The target is a Rap1a immunity protein domain-containing protein from Pseudomonadota.

Target sequence: MTKWTYARVLPPLLAAPFLCAMAPGDMSVAAFLARASSLERLGPLALATPQGNQLKGEVIAAGKRYKARIDADRKAGRRTTSCPPESGSLSPDEWLAHLRRYPVQVRKSVSVYSAFDALMKKRYPCPA

Starting minibinder: MSKKKRKRFKRMRKTRRKQKKKIKRLAKNPKLNKELLKAIAEYLVHNFEYEMALILSGVEDEE

In silico complex, binder last:
Amino acid sequence: MTKWTYARVLPPLLAAPFLCAMAPGDMSVAAFLARASSLERLGPLALATPQGNQLKGEVIAAGKRYKARIDADRKAGRRTTSCPPESGSLSPDEWLAHLRRYPVQVRKSVSVYSAFDALMKKRYPCPA
Amino acid sequence: MSKKKRKRFKRMRKTRRKQKKKIKRLAKNPKLNKELLKAIAEYLVHNFEYEMALILSGVEDEE
């Protein structure tokens, strides 16, 4: 009797959580800042590099996931975590400043998506 | 899309077009490398803000 034993061996391909961890917005704040640090000398010109564009893609993806969730909650009549205005936006410097406020000790445990959501809560609180 | 929202994005797109024209003009003269890099940096920041504005407003990019 070994059927369940074989089923539990399947995860070597699921050990490709390395590939699943590459999902947009799942990058940690620590990983984001480490990659941003390697581009620091370029300032905003980093956004013209493939590496900087990949980091921008993480933020864009986080924003899209956030907006989809906000819109879905509103459509369902649920309370949203934040209330972005029609005039809302975000600069690269504001984003990086927000990430840098996280204590070093917690950066590995906070995703870019969670950080984006937290920034929206801070900037665009919903009325009580 | 509201009239107010439409005007906002029209202005942002106009700014993007002006920045692209400036970059193209500066790129014809290599002596202006410092000004060229500054213009590119300004465009990249504005474009990032434009993309974020589209997302938070729920507006599709028309360009």

Every structure and change in binding described here is a computed prediction, not a measurement.

Q: Does mutating binder leucine 44 to valine, methionine 52 to arginine, alanine 53 to methionine and isoleucine 55 to alanine hurt binding?

A: Yes, predicted binding suffers badly, and no reliable pose emerges. Originally, Leu44 rests against target Leu45, Leu47 and Ala48, while Met52 meets target Val59, Ile60, Leu90 and Phe116. Shrinking side chains and adding charge probably suit this greasy surface poorly. The starting sequence remains the working design.

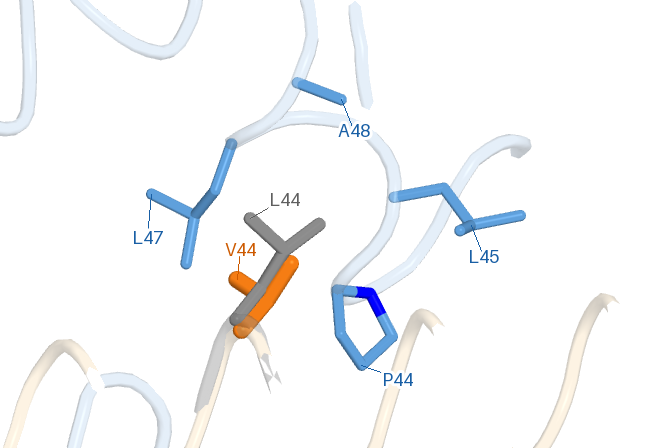
Leucine 44 (gray) to valine (orange), overlaid on the earlier pose, with target Leu45, Leu47 and Ala48 (blue). Here and below, any dashes link polar atoms that lie close in one sampled model; some don't hold up in repeat predictions, and the text doesn't count them.

Q: If I mutate binder lysine 5 to tryptophan, alanine 41 to proline, leucine 44 to glutamine and glutamate 49 to aspartate, does binding go down?

A: Yes, it is predicted to drop sharply. Gln44 trades contacts with target Leu45 and Ala48 for a hydrogen bond to target Lys56, and Asp49 loses the backbone hydrogen bond to target Ser89. Proline may also distort the binder's second helix.

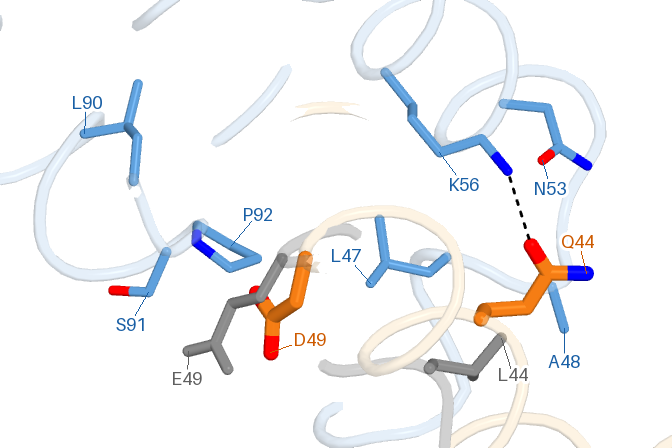
Leucine 44 to glutamine and glutamate 49 to aspartate, with target Leu47, Lys56 and Ser91.

Q: With binder valine 45 to isoleucine, is binding stronger or weaker?

A: Neither; it is predicted to be about equal. Both side chains lean on target Pro44, and the extra carbon finds no new partner. Valine stays.

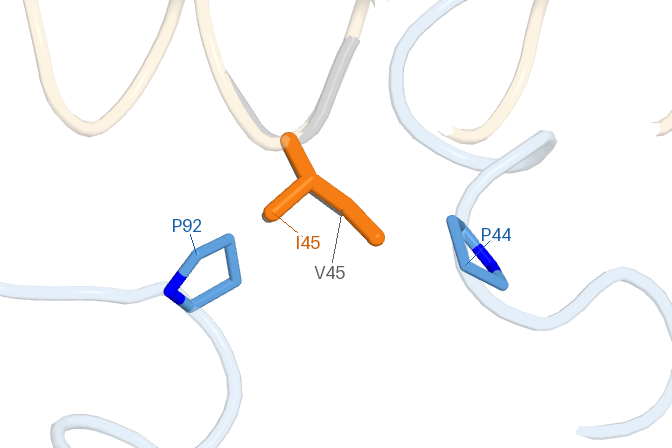
Valine 45 to isoleucine, with target Pro44 and Pro92.

Q: Should I prioritize binder glutamate 60 to aspartate?

A: There is no particular reason to, as expected binding barely changes. Neither loop residue holds a steady target contact, although binder Ser57 loses its hydrogen bond to the backbone of target Glu86. The mutation is left out.

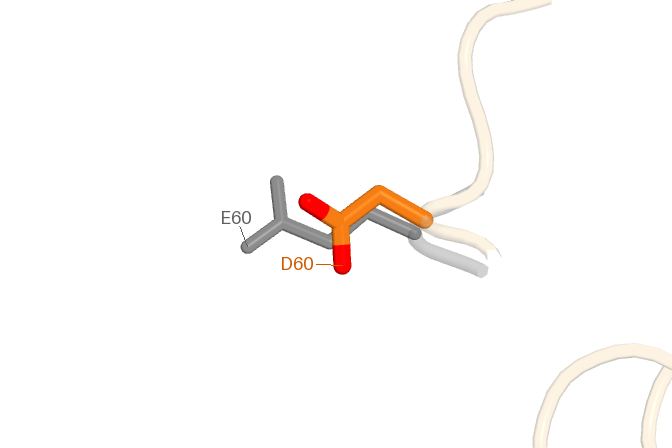
Glutamate 60 to aspartate, with no target residue close enough to draw.

Q: What is the net effect of binder leucine 37 to asparagine, glutamate 49 to isoleucine, leucine 56 to arginine and serine 57 to asparagine?

A: A large predicted loss. Arg56 hydrogen-bonds to the backbone of target Gly88 but gives up target Tyr66, Phe116 and Met120, a patch that likely prefers nonpolar leucine. Ile49 also loses the backbone bond to target Ser89, so the blame may be shared.

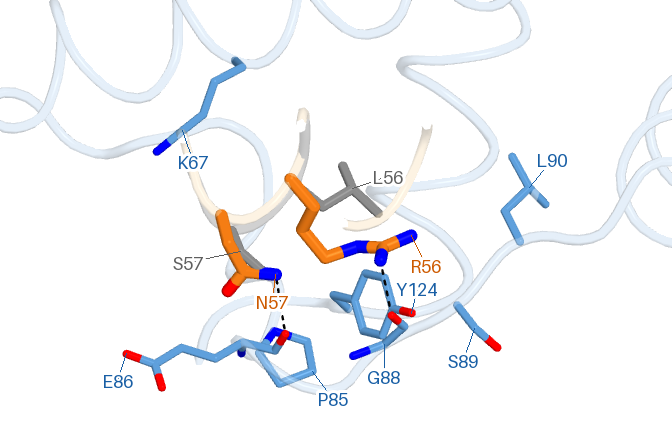
Leucine 56 to arginine and serine 57 to asparagine, with target Glu86, Gly88 and Ser89.

Q: Verdict on binder arginine 8 to glutamine, leucine 44 to valine, phenylalanine 48 to leucine and leucine 56 to proline?

A: Strongly detrimental in the prediction, leaving the binder's placement uncertain. This trial removes Arg8, which reaches from the first helix to bond with the target backbone at Glu86, Ser87 and Gly88. It also alters three hydrophobic contact residues on the second helix, so no single cause stands out.

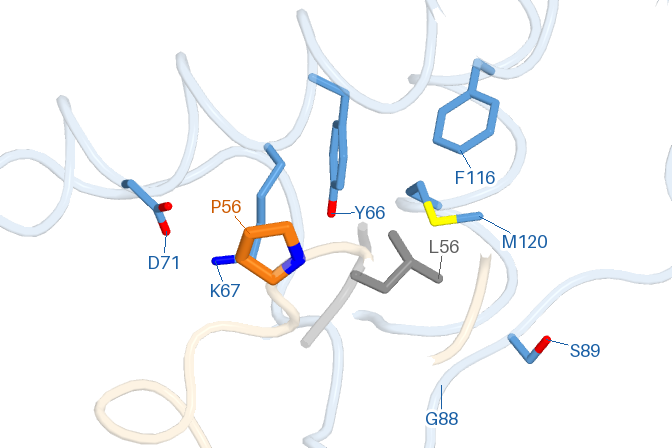
Leucine 56 to proline, overlaid on the earlier pose, with target Tyr66, Phe116 and Met120.

Q: Does mutating binder leucine 37 to phenylalanine, valine 45 to alanine, glutamate 49 to arginine and isoleucine 55 to methionine hurt binding?

A: No, modelled binding is essentially unchanged. Phe37 still covers target Leu45, and Met55 exchanges target Ile60 for Phe116. Arg49 preserves the contacts with target Ser89 and Ser91, suggesting that negative charge is dispensable there. None of these mutations is kept.

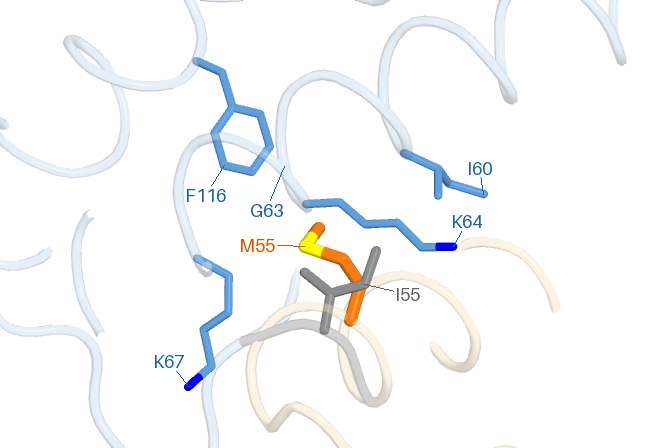
Isoleucine 55 to methionine, with target Ile60, Gly63, Lys64 and Phe116.

Q: If I mutate binder alanine 41 to leucine, asparagine 47 to aspartate, glutamate 51 to leucine and isoleucine 55 to leucine, does binding go down?

A: Yes, computed binding falls steeply. The salt bridge with target Lys56 moves from binder position 51 to 47, and Leu55 keeps isoleucine's partners. Binder Ile40 loses target Leu45, perhaps because the bulkier Leu41 crowds that spot.

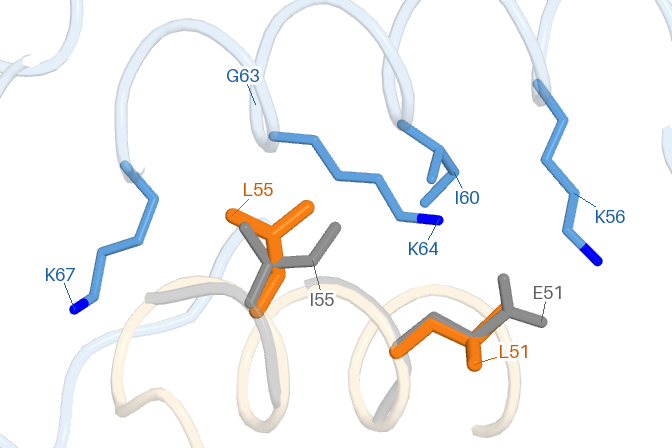
Isoleucine 55 to leucine and glutamate 51 to leucine, with target Lys56, Ile60 and Lys64.

Q: Stronger or weaker with binder glutamate 51 to glutamine?

A: Neither; predicted binding is about the same. The salt bridge to target Lys56 gives way to contact with target Ile60, so that charge pair appears optional. The working design keeps glutamate.

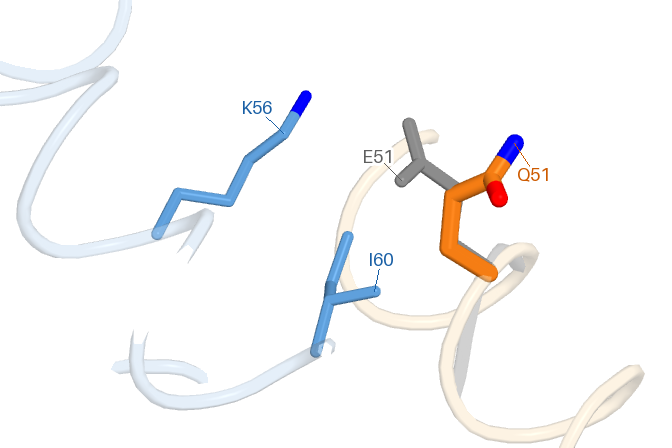
Glutamate 51 to glutamine, with target Lys56 and Ile60.

Q: Should I prioritize binder threonine 15 to isoleucine, methionine 52 to isoleucine, leucine 54 to alanine and glutamate 62 to aspartate?

A: Yes, predicted binding rises, and all four mutations enter the working design. Only position 52 steadily touches the target, where isoleucine keeps Leu90, adds Ser89 and gives up Val59, Ile60 and Phe116. These contacts do not explain the gain, and no one mutation can be credited.

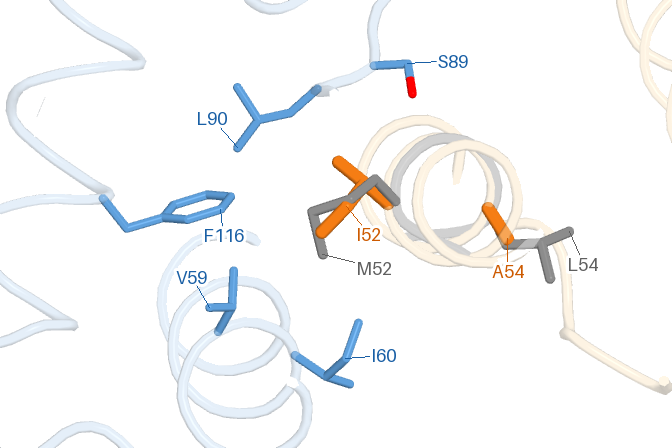
Methionine 52 to isoleucine and leucine 54 to alanine, with target Ile60, Ser89, Leu90 and Phe116.

Q: What is the net effect of binder serine 2 to lysine, alanine 41 to glutamine, leucine 44 to phenylalanine and alanine 53 to methionine?

A: A large loss in modelled binding. Gln41 and Phe44 both lose target Leu45. Met53 reaches target Ser87, but the hydrogen bonds from binder Ser2 and Arg8 to that same loop disappear. The larger side chains may unseat both ends of the interface.

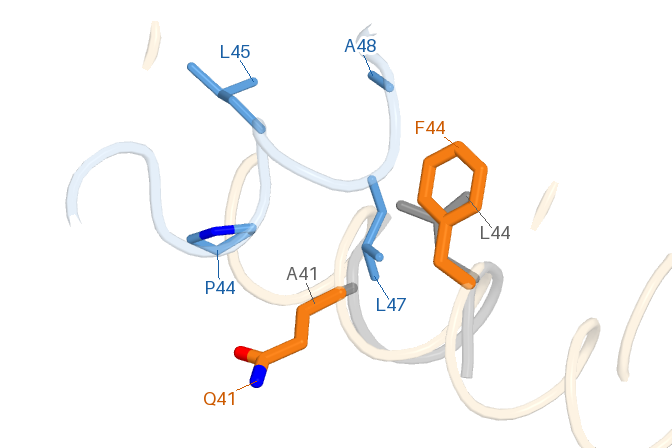
Leucine 44 to phenylalanine and alanine 41 to glutamine, with target Pro44, Leu45, Leu47 and Ala48.

Q: Verdict on binder leucine 37 to alanine, phenylalanine 48 to leucine, leucine 56 to lysine and serine 57 to glutamate?

A: Predicted to be very detrimental, with no dependable bound structure. Phe48 ordinarily lies among target Lys56, Val59 and Leu90 through Pro92. Removing its ring while putting a charge at Leu56's nonpolar site plausibly undermines the central packing.

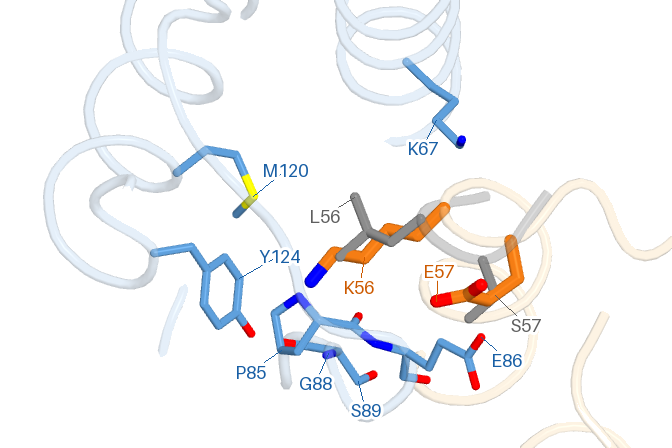
Leucine 56 to lysine and serine 57 to glutamate, overlaid on the earlier pose, with target Glu86, Gly88 and Met120.

Q: Does mutating binder lysine 5 to leucine, valine 45 to alanine, phenylalanine 48 to tryptophan and glutamate 49 to proline hurt binding?

A: Yes, expected binding is much weaker. Trp48 gains target Leu47 and Trp95 and bonds to the backbone of target Leu90. However, Pro49 loses target Ser91, and binder Arg8 releases target Glu86 and Gly88. Helix strain from proline or a shift caused by the bigger ring could be responsible.

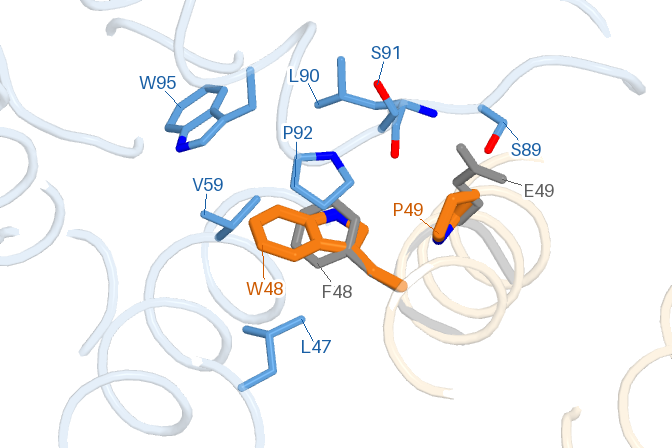
Phenylalanine 48 to tryptophan and glutamate 49 to proline, with target Leu47, Leu90, Ser91 and Trp95.

Q: If I mutate binder isoleucine 40 to serine, alanine 41 to serine, glutamate 49 to leucine and alanine 53 to glycine, does binding go down?

A: Yes, predicted binding plunges, and the binder cannot be placed with confidence. Serines are probably poor substitutes for the nonpolar side chains covering target Leu45, and glycine may loosen the helix.

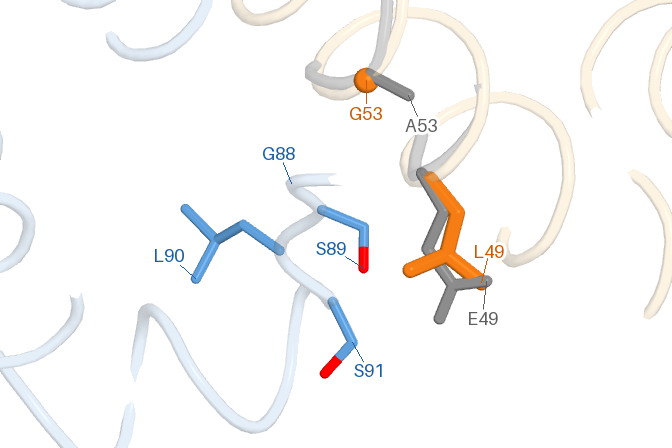
Glutamate 49 to leucine and alanine 53 to glycine, with target Gly88 through Ser91.

Q: Which word fits binder asparagine 33 to phenylalanine: stronger or weaker?

A: Stronger, according to the prediction, and Phe33 joins the working design. Neither residue makes a lasting target contact, so the interface offers no explanation. Phenylalanine might stabilize the second helix, since asparagine is a comparatively poor helix former.

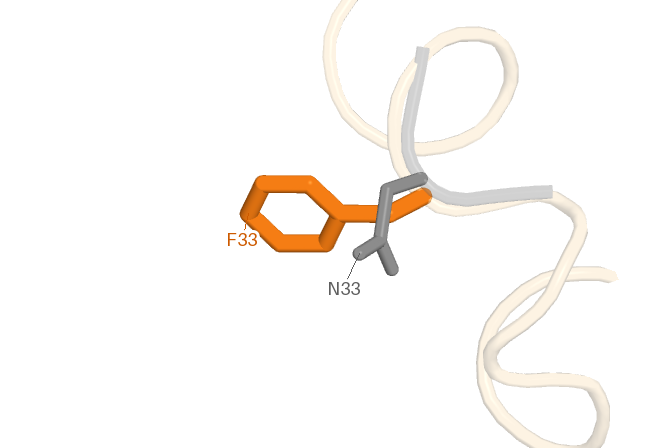
Asparagine 33 to phenylalanine, with no target residue near enough to show.

Q: Should I prioritize binder leucine 44 to phenylalanine, asparagine 47 to glutamine, phenylalanine 48 to methionine and leucine 56 to proline?

A: No, computed binding falls heavily and no convincing pose remains. Asn47 only grazes target Lys56, so replacing the well-packed Leu44, Phe48 and Leu56 is the likelier cause.

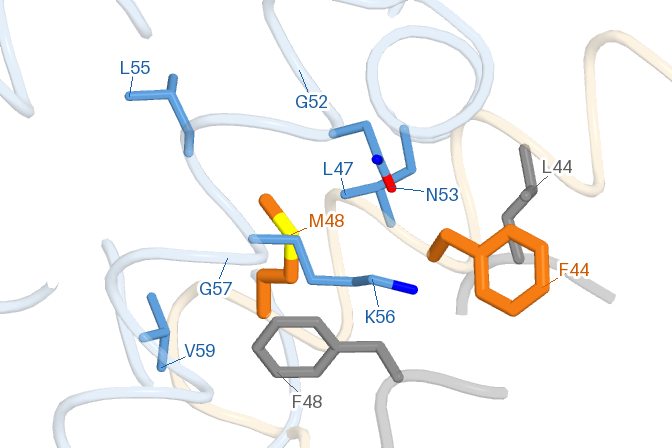
Phenylalanine 48 to methionine and leucine 44 to phenylalanine, overlaid on the earlier pose, with target Leu47, Lys56 and Val59.

Q: What is the net effect of binder isoleucine 40 to tryptophan, alanine 41 to valine, phenylalanine 48 to tryptophan and glycine 58 to glutamine?

A: A major predicted loss. Trp48 again reaches target Trp95, and Gln58 settles against target Lys67. Yet binder positions 40 and 44 lose target Leu45, and binder Arg8 again releases target Glu86 and Gly88. Added bulk seems to win new contacts at the expense of established ones.

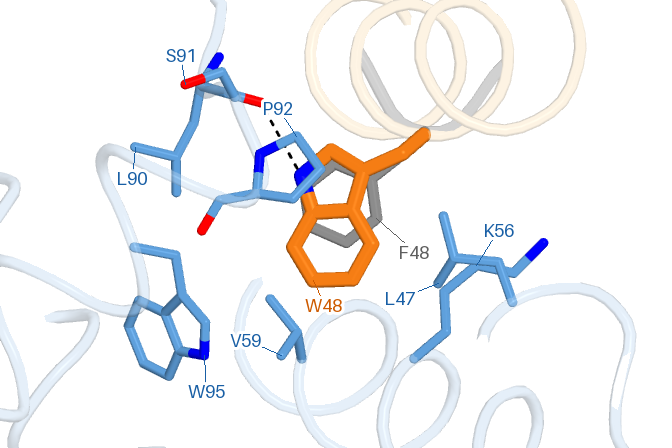
Phenylalanine 48 to tryptophan, with target Leu47, Leu90, Pro92 and Trp95.

Q: Verdict on binder glutamate 49 to asparagine?

A: Highly detrimental to predicted binding, so glutamate stays. Asn49 loses the backbone bond to target Ser89 and merely brushes target Ser91. Binder Ile52 and Arg8 also lose target Ser89 and Gly88, respectively. Since the arginine variant holds steady, a long, helix-friendly side chain may be what keeps this region seated.

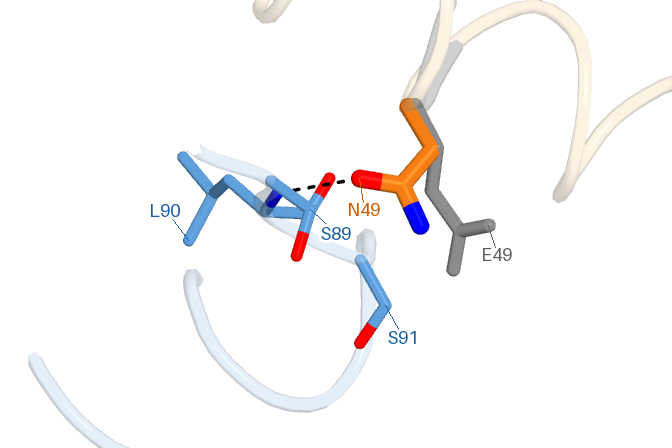
Glutamate 49 to asparagine, with target Ser89, Leu90 and Ser91.

Q: Which design comes out best?

A: The one carrying threonine 15 to isoleucine, asparagine 33 to phenylalanine, methionine 52 to isoleucine, leucine 54 to alanine and glutamate 62 to aspartate. It is predicted to bind far better than the start, with a confidently modelled interface.

Final sequence: MSKKKRKRFKRMRKIRRKQKKKIKRLAKNPKLFKELLKAIAEYLVHNFEYEIAAILSGVEDDE

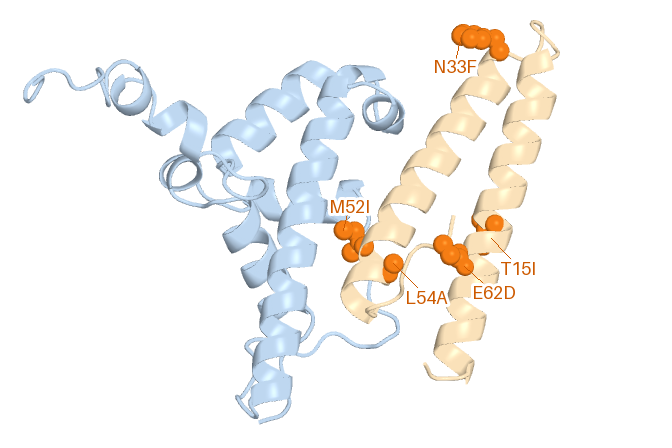
The final complex, with the target pale blue, the binder pale orange and side chains that differ from the start as orange spheres.

Q: What does this target want from a binder?

A: The predictions favor a helix with a closely fitting hydrophobic face. Binder Leu37, Ile40, a small Ala41 and Leu44 cover target Leu45, and binder Phe48 lies between target Lys56 and Pro92. Further along, binder Ile52 meets target Leu90, Ile55 meets target Ile60, and Leu56 meets target Tyr66, Phe116 and Met120.

They also favor hydrogen bonds to the target loop from Glu86 to Ser89, notably from binder Arg8 and the backbone of position 49, where long glutamate or arginine fits and asparagine does poorly. The salt bridge from binder Glu51 appears negotiable, and positions outside the interface deserve attention, as binder Phe33 shows.

Designs fare badly when they put charged or polar residues on the hydrophobic face, proline in the second helix, or extra bulk at binder positions 41, 44 and 48, although each of these warnings rests on mutations tried in combination.